# Learning a Protein Interface One Mutant at a Time: Carbon Monoxide Dehydrogenase

The target is a bacterial carbon monoxide dehydrogenase, possibly one domain of it.

Target sequence: MFSFILTFQREGTQVELSGSYIIDAPKHLVWEALVDPTVLETCIPGCEAVERVATDRYVGRIRGKVGPIKASFDGDLILTNLNPPDAYTMNVQGHGGLAGLAKAQADVAIEAIDEHTTRLTYTAKTELEGLLAKLAAKLVTGTAVKYVDRFFGCFSEQVISRRQAAEISS
Starting binder, the first reference: NPPSLSSSSWAEIRKLYDAMREYLDDLIEDYKRNGNPKYDNAVEFRKILDEAMRKGNVRVIEQSFFVLFFIHP

Predicted complex (target, then binder):
């Protein structure tokens, strides 16, 4: 007589991407931009709106397109481990459409190199099913880095513009 | 098929799958024609997506959109 063997649904595999950037601005300006919904709205690709609804919470919408496939993501951005002006953990939680894709986490920290220059470090994590995670690493590594570089390129420009405005006012 | 923990209905999942398969089939054909080194990995991706649809693994189907988004430069 055969025993019934329970098949457990496999837990996801964590996919991680990390990097660092040097930003030619004082730490306090970099921090102000990191929590500014206007900077997030401007620099997140496909972002249509970001609204800060609490000290640690934002709501927003992102529109994406892959060939004929169009998707719109409404969701929450929740800051945890919030330690101004040094660090936070950004948690993304979708509440529409492709909700399974909109669950991600990024640790962000900044450190002054000197009075005029800041180092930003990040570690971004998401969970994918195991075989899909392995395949994603083979197919998408360069493109994922490119999207993150685009965000931080835009971010750096926003911070430097604010630095220049402050210099003029003083 | 049991409802998933995602907010998508089965009808929406089917539409997503059909759209992804159409795009992915065209991409694989293009990779084959131009000798793209990602060809074998794209074919493997299609197998994973088809298996997920057959088994009703909604999580893998939805995550496949994420992967396909990052394949498309």
């Amino acid at each position: 007589m055969f025993s019934f063997i329970l098949t457990f649904q496999r837990e996801g595999t964590q996919v991680e991407l990390s990097g660092s950037y040097i930003i030619d601005a004082p730490k306090h300006l970099v921090w102000e931009a990191l929590v500014d919904p206007t900077v997030l709205e401007t620099c997140i690709p496909g972002c249509e709106a970001v609204e800060r609804v609490a000290t640690d919470r934002y709501v927003g919408r992102i529109r994406g397109k892959v060939g004929p496939i169009k998707a719109s993501f409404d969701g929450d951005l929740i800051l945890t481990n919030l330690n101004p002006p040094d660090a936070y953990t950004m948690n993304v939680q979708g509440h529409g459409g492709l909700a399974g894709l909109a669950k991600a986490q990024a640790d962000v920290a900044i450190e002054a190199i000197d009075e005029h220059t800041t180092r930003l470090t990040y570690t971004a994590k998401t969970e994918l099913e195991g075989l899909l995670a392995k395949l994603a690493a083979k197919l998408v590594t360069g493109t994922a880095v490119k999207y993150v570089d685009r965000f931080f390129g835009c971010f750096s420009e926003q911070v430097i513009s604010r630095r220049q405005a402050a210099e003029i006012s003083s | 098929n049991p409802p998933s923990l995602s907010s998508s209905s089965w009808a929406e999942i089917r539409k997503l799958y059909d759209a992804m398969r159409e795009y992915l089939d065209d991409l694989i054909e293009d990779y084959k024609r131009n000798g793209n080194p990602k060809y074998d990995n794209a074919v493997e991706f299609r197998k994973i997506l088809d298996e997920a649809m057959r088994k009703g693994n909604v999580r893998v189907i939805e995550q496949s959109f994420f992967v396909l988004f990052f394949i498309h430069p």

Structures and outcomes alike are computed, not measured: each effect on binding is a call based on how a structure prediction model scored the interface.

## 1. P3A

The P3A mutant was built from the starting binder. Toward the target, it was predicted to be neither stronger nor weaker, so the reference stayed as it was. Pro3 sits in a loop near the binder's start and had no steady contact with the target. Ala3 managed only a marginal touch on the target's Leu98. A position that contributes so little probably has little to lose or gain from a small mutation.

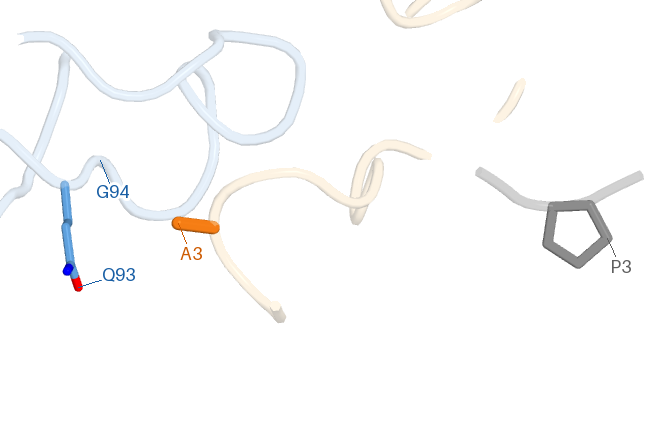
Close-up of P3A, with the old binder laid onto the new pose: the old side chain is gray, the new one orange, and the target's Gln93 and Gly94 blue. These views use one predicted model apiece and draw its polar contacts as dashes; a bond that most other predictions lack is treated as absent in the text.

## 2. F45L

For the F45L mutant, the predicted effect on binding was favorable, and it became the new reference. Residue 45 lies on the binder's second helix. Phe45 had rested on the target's helical Leu132 and Leu135; Leu45 kept only Leu135. Around it, the binder's Glu44 gained a salt bridge with the target's Lys138, and Ile48 and Val60 both reached Leu132, while Lys38 lost its contacts with Leu139. The smaller side chain, still hydrophobic, may have let its neighbors settle closer.

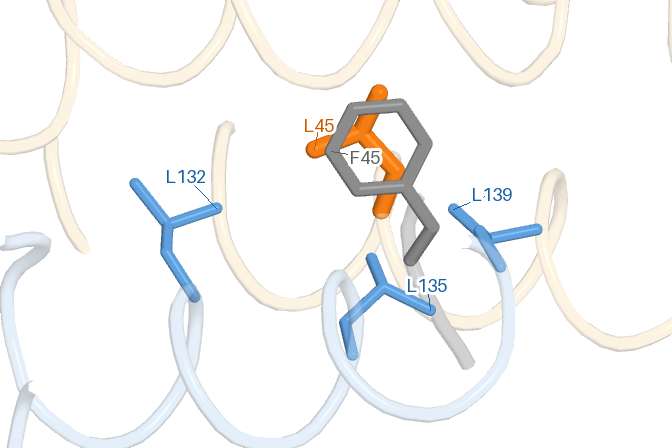
Close-up of F45L with the target's Leu132, Leu135 and Leu139.

## 3. L68D

With L68D, the predicted binding affinity declined sharply, and the mutant was set aside. Leu68, on the binder's third helix, had been nestled against Val66 on a target strand. Asp68 could not be placed with confidence, so no new contact can be described. The likely reason is polarity: a charged carboxylate is a poor substitute for leucine beside a valine.

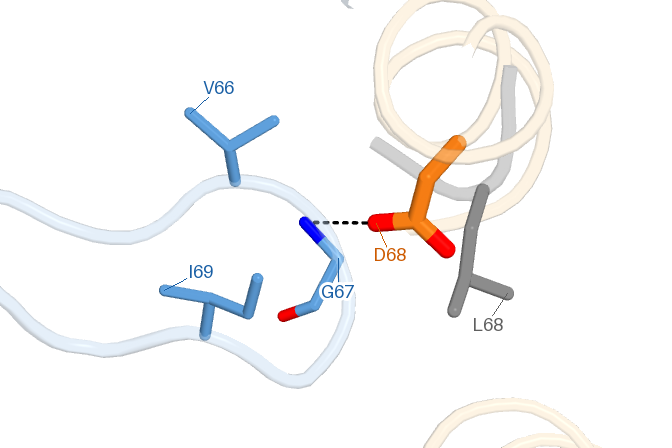
Close-up of L68D with the target's Val66, Gly67 and Ile69.

## 4. F66M + F69I + F70H

The F66M + F69I + F70H mutant changed three aromatic residues on the third helix. Toward the target, it was predicted to be the weaker binder, and the reference was kept. Phe66 had touched Leu128, and Met66 held no steady contact. Phe69 had covered Val66 and Tyr147; Ile69 kept only Val66. Phe70 had met Leu139, Thr143 and Ala144, whereas His70 met Val140. The binder also shifted in its pose. Lost hydrophobic surface may explain the decline, but the three mutations cannot be separated.

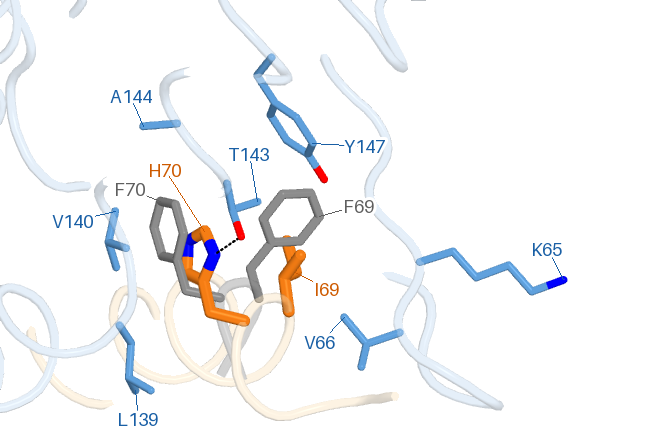
Close-up of F70H and F69I with the target's Lys65, Val66, Leu139, Val140, Thr143, Ala144 and Tyr147.

## 5. N41D

For N41D, on the second helix, the predicted effect on binding was null, and the reference did not change. Asn41 had lain against the target's Leu135 and Leu139. Asp41 kept both and added a salt bridge with Lys138, but the binder's Glu44 lost its own salt bridge with that same lysine as the pose shifted. One charge pair seems to have been traded for another.

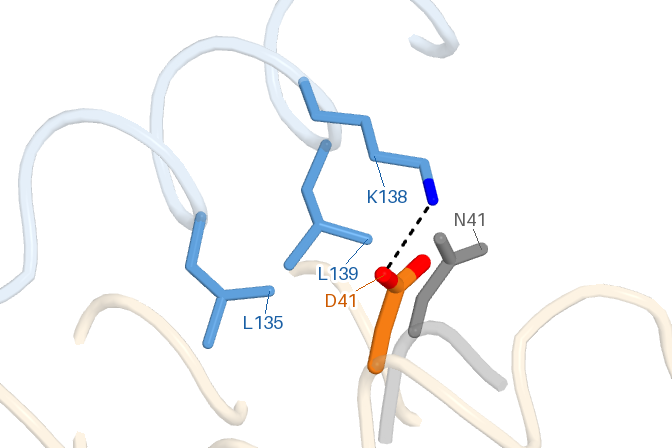
Close-up of N41D with the target's Leu135, Lys138 and Leu139.

## 6. E62R

With E62R, the predicted binding affinity improved, and this mutant became the reference. Glu62, on the third helix, had touched the target's Leu98. Arg62 instead lay along Ala99 and Gly100 in a neighboring loop. Elsewhere, the binder's Leu16 picked up Leu98, and Lys38 formed a hydrogen bond to Thr143. Arginine's longer side chain may suit this stretch of small residues; no salt bridge appeared, so the contacts do not show its charge at work.

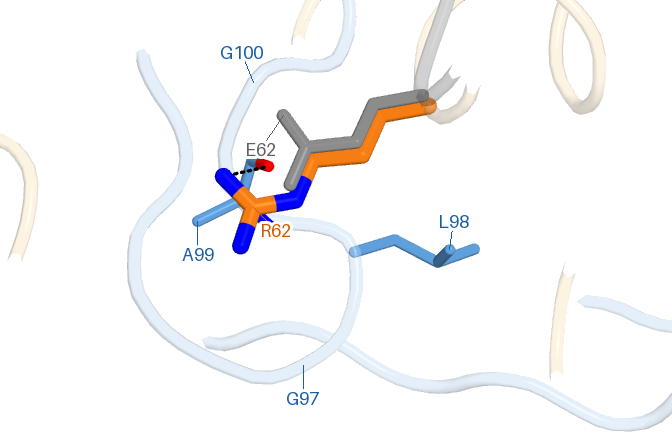
Close-up of E62R with the target's Gly97, Leu98, Ala99 and Gly100.

## 7. I48R

The I48R mutant was built from the new reference. Toward the target, it was predicted to be a far weaker binder and was not carried forward. Ile48, on the second helix, had sat among three target leucines: Leu131, Leu132 and Leu135. Arg48 kept Leu132 and made a side-chain hydrogen bond to the backbone of Leu131, but lost Leu135. The salt bridge between the binder's Glu44 and Lys138 also disappeared. A charged group among leucines probably costs more than one hydrogen bond returns.

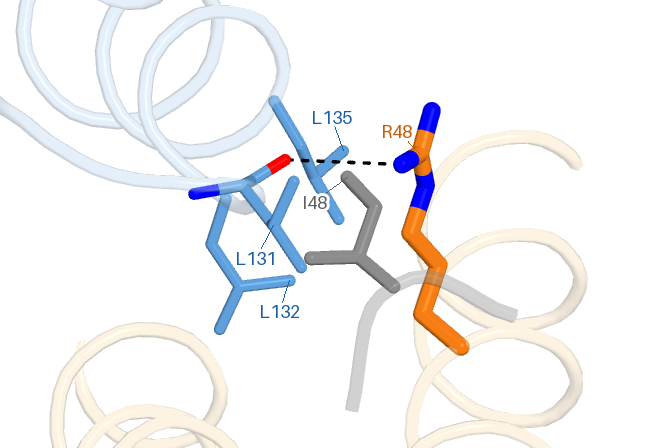
Close-up of I48R with the target's Leu131, Leu132 and Leu135.

## 8. E44T + R59Y + V60S

For the E44T + R59Y + V60S mutant, the predicted effect on binding was unfavorable, and the reference stood. Thr44 still touched Leu135 but lost the salt bridge with Lys138. Tyr59 gave up Arg59's salt bridge with the target's Glu129 and moved to Gly100. Ser60 kept only a faint contact with Leu132, where Val60 had covered both Glu129 and Leu132. The pose shifted too. Losing two charge pairs and a hydrophobic side chain fits the decline, though the shares are unknown.

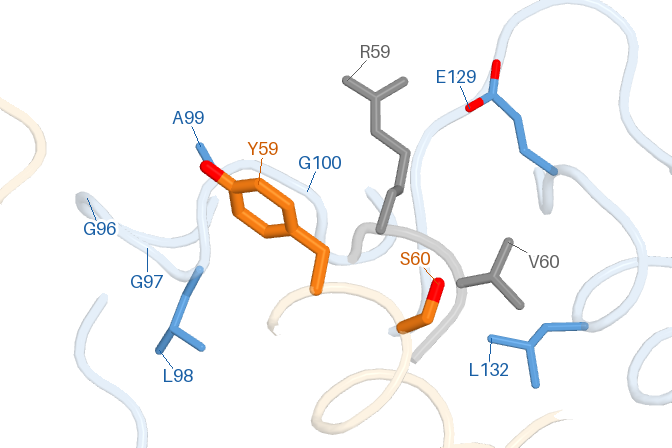
Close-up of R59Y and V60S with the target's Gly96, Gly97, Leu98, Ala99, Gly100, Glu129 and Leu132.

## 9. A19V + R62N + F66E

With A19V + R62N + F66E, the predicted binding affinity declined sharply, and the mutant was dropped. Val19, on the first helix, held the same contact with Ile69 that Ala19 had. Asn62 reached Ala99 but no longer Gly100. Phe66 had had no steady contact in the reference; Glu66 now met Leu101. The pose shifted, and the Glu44 salt bridge was lost. Placing a negative charge against a leucine may have hurt, but no single mutation can be blamed.

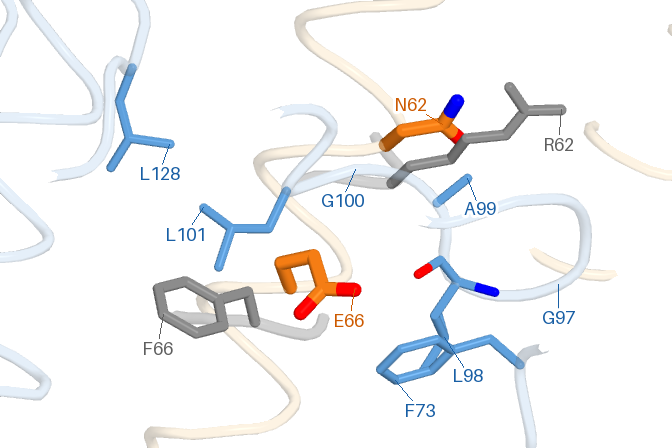
Close-up of F66E and R62N with the target's Phe73, Gly97, Leu98, Ala99, Gly100, Leu101 and Leu128.

## 10. A19R + F65L + F70L

The A19R + F65L + F70L mutant touched the first and third helices. Toward the target, it was predicted to be a far stronger binder, and it became the reference. Arg19 still contacted Ile69. Leu65 kept Val66 and Ile69 but let go of Ala71. Leu70 exchanged Phe70's contacts with Thr143, Ala144 and Tyr147 for Ala136, kept Leu139, and preserved the hydrogen bond from its backbone to Thr143. Binder residues Phe69 and Pro73 moved onto Thr143, and Pro73 also met Tyr147. Smaller hydrophobic side chains may fit better here, but the gain belongs to the trio.

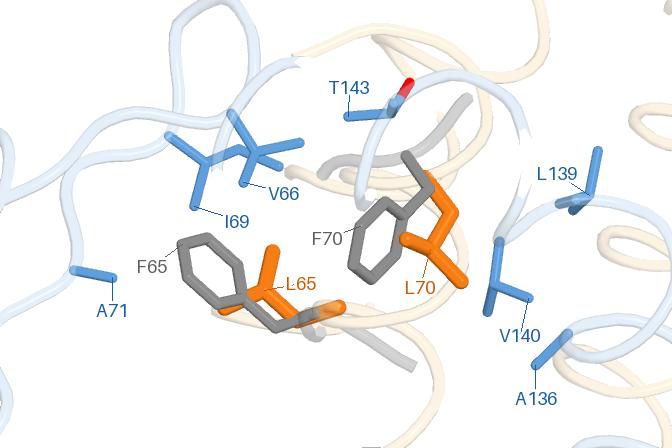
Close-up of F70L and F65L with the target's Val66, Ile69, Ala71, Ala136, Leu139, Val140 and Thr143.

## 11. Y23P

For Y23P, the predicted effect on binding was strongly unfavorable, and the reference stayed. Tyr23, on the first helix, had covered the target's Val66, Gly67 and Pro68. Pro23 reached only Val66, the pose shifted, and Glu44 lost its salt bridge. Proline is also a poor fit within a helix, so both the lost aromatic ring and a disturbed backbone are plausible causes.

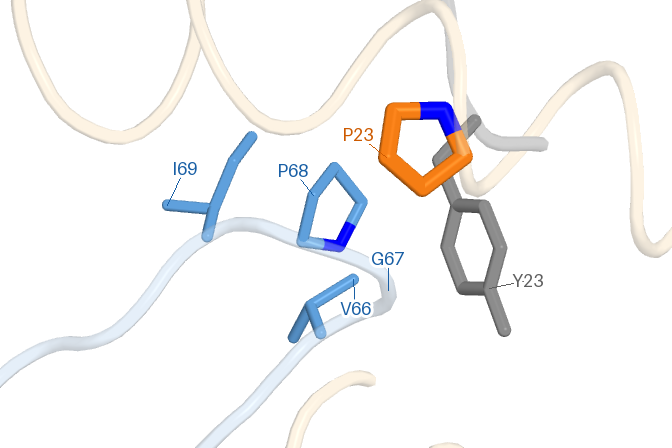
Close-up of Y23P with the target's Val66, Gly67, Pro68 and Ile69.

## 12. Q63Y

With Q63Y, on the third helix, the predicted binding affinity declined sharply, and the mutant was not kept. Gln63 had touched Leu128 and made a side-chain hydrogen bond to the backbone of Glu129. Tyr63 retained that hydrogen bond and gained Leu98, Leu101 and Leu132, yet the pose shifted and Ile48 lost Leu131. The contacts alone do not explain so large a drop; tyrosine's bulk may have forced the shift.

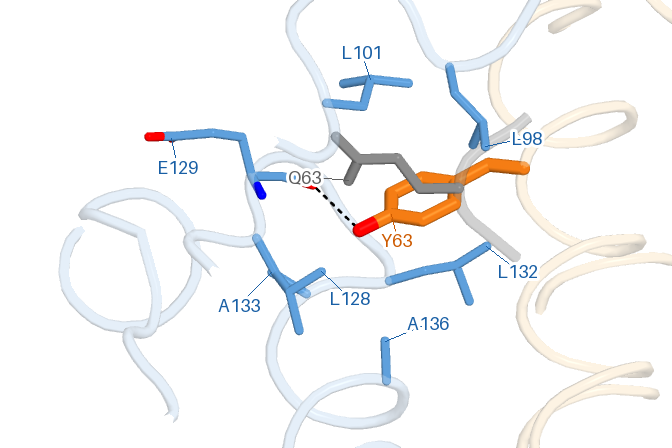
Close-up of Q63Y with the target's Leu98, Leu101, Leu128, Glu129, Leu132, Ala133 and Ala136.

## 13. E44V + R59Q + L65F

The E44V + R59Q + L65F mutant was predicted to be the weaker binder toward the target, leaving the reference in place. Val44 kept Leu135 but not the salt bridge with Lys138. Gln59 swapped its salt bridge with Glu129 for contact with Leu101. Phe65 regained Ala71 and added Phe73, while Pro73 lost Thr143 and Tyr147. The missing charge pairs may matter, but the mutations were not tested apart here.

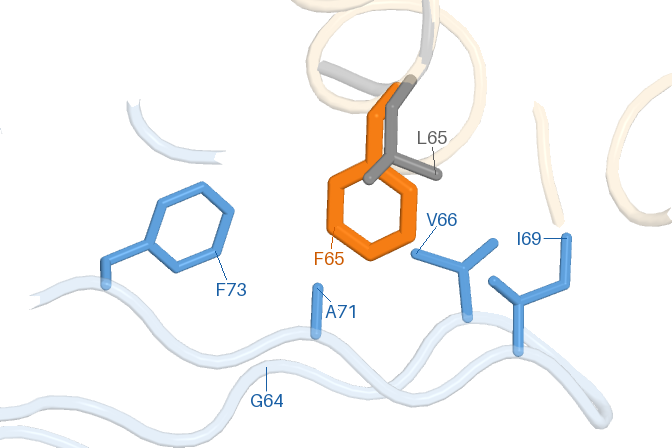
Close-up of L65F with the target's Gly64, Val66, Ile69, Ala71 and Phe73.

## 14. R59M

For R59M, the predicted effect on binding was null, and the reference was unchanged. Arg59 had paired with Glu129 in a salt bridge; Met59 only grazed Ala99. Meanwhile, Gln63's side chain gained a hydrogen bond to the backbone of Ala99. Such rearrangements may have offset the loss, which suggests that this salt bridge is dispensable.

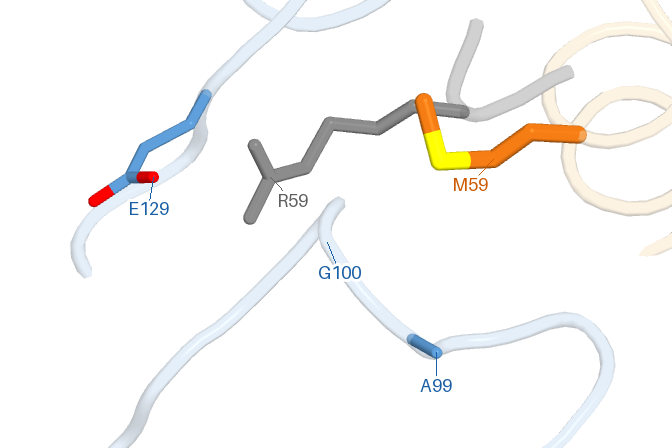
Close-up of R59M with the target's Ala99, Gly100 and Glu129.

## 15. L45A

With L45A, the predicted binding affinity declined sharply, and the mutant was rejected. Leu45 had rested firmly on Leu135, while Ala45 made only slight contact with it. Ile48 also lost Leu131. Alanine is probably too short to fill the space beside the target's helix.

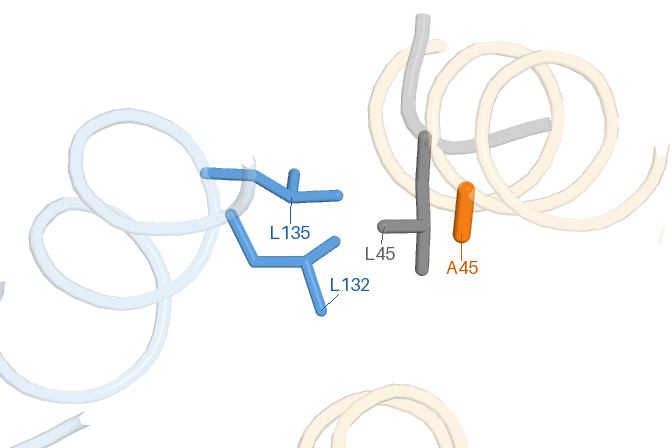
Close-up of L45A with the target's Leu132 and Leu135.

## The final design and what this target wants

The best design overall was the A19R + F65L + F70L mutant, which also carries F45L and E62R. It is predicted to bind far more strongly than the starting binder.

Final binder: NPPSLSSSSWAEIRKLYDRMREYLDDLIEDYKRNGNPKYDNAVELRKILDEAMRKGNVRVIRQSLFVLFLIHP

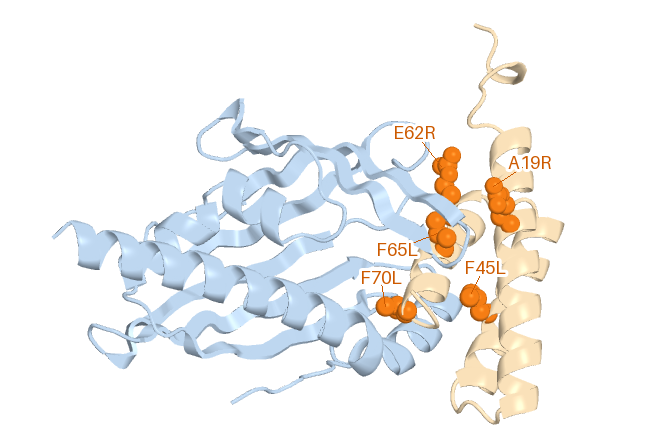
The whole final complex, with the target in pale blue, the binder in pale orange, and the side chains that differ from the start shown as orange spheres.

The predictions favor a hydrophobic core facing two target surfaces. Against the helical leucines 131, 132 and 135, they favor isoleucine at binder position 48 and leucine at 45, where phenylalanine was weaker and alanine far weaker. Against the strand around Val66, they favor Leu68 and Tyr23; aspartate at 68 and proline at 23 were both very costly.

At position 63, glutamine is favored over bulky tyrosine. At 62, arginine is favored over glutamate, beside the loop of small residues. Leucines at 65 and 70 came with the largest gain, but alongside A19R, so their separate worth is unknown. Glu44's salt bridge with Lys138 is worth keeping provisionally, since it was removed only in combinations. Positions 3, 41 and 59 tolerated the single mutations tried there, leaving them freer for redesign. Above all, the predictions advise against burying charge among the target's leucines and valines, or putting proline within a contacting helix.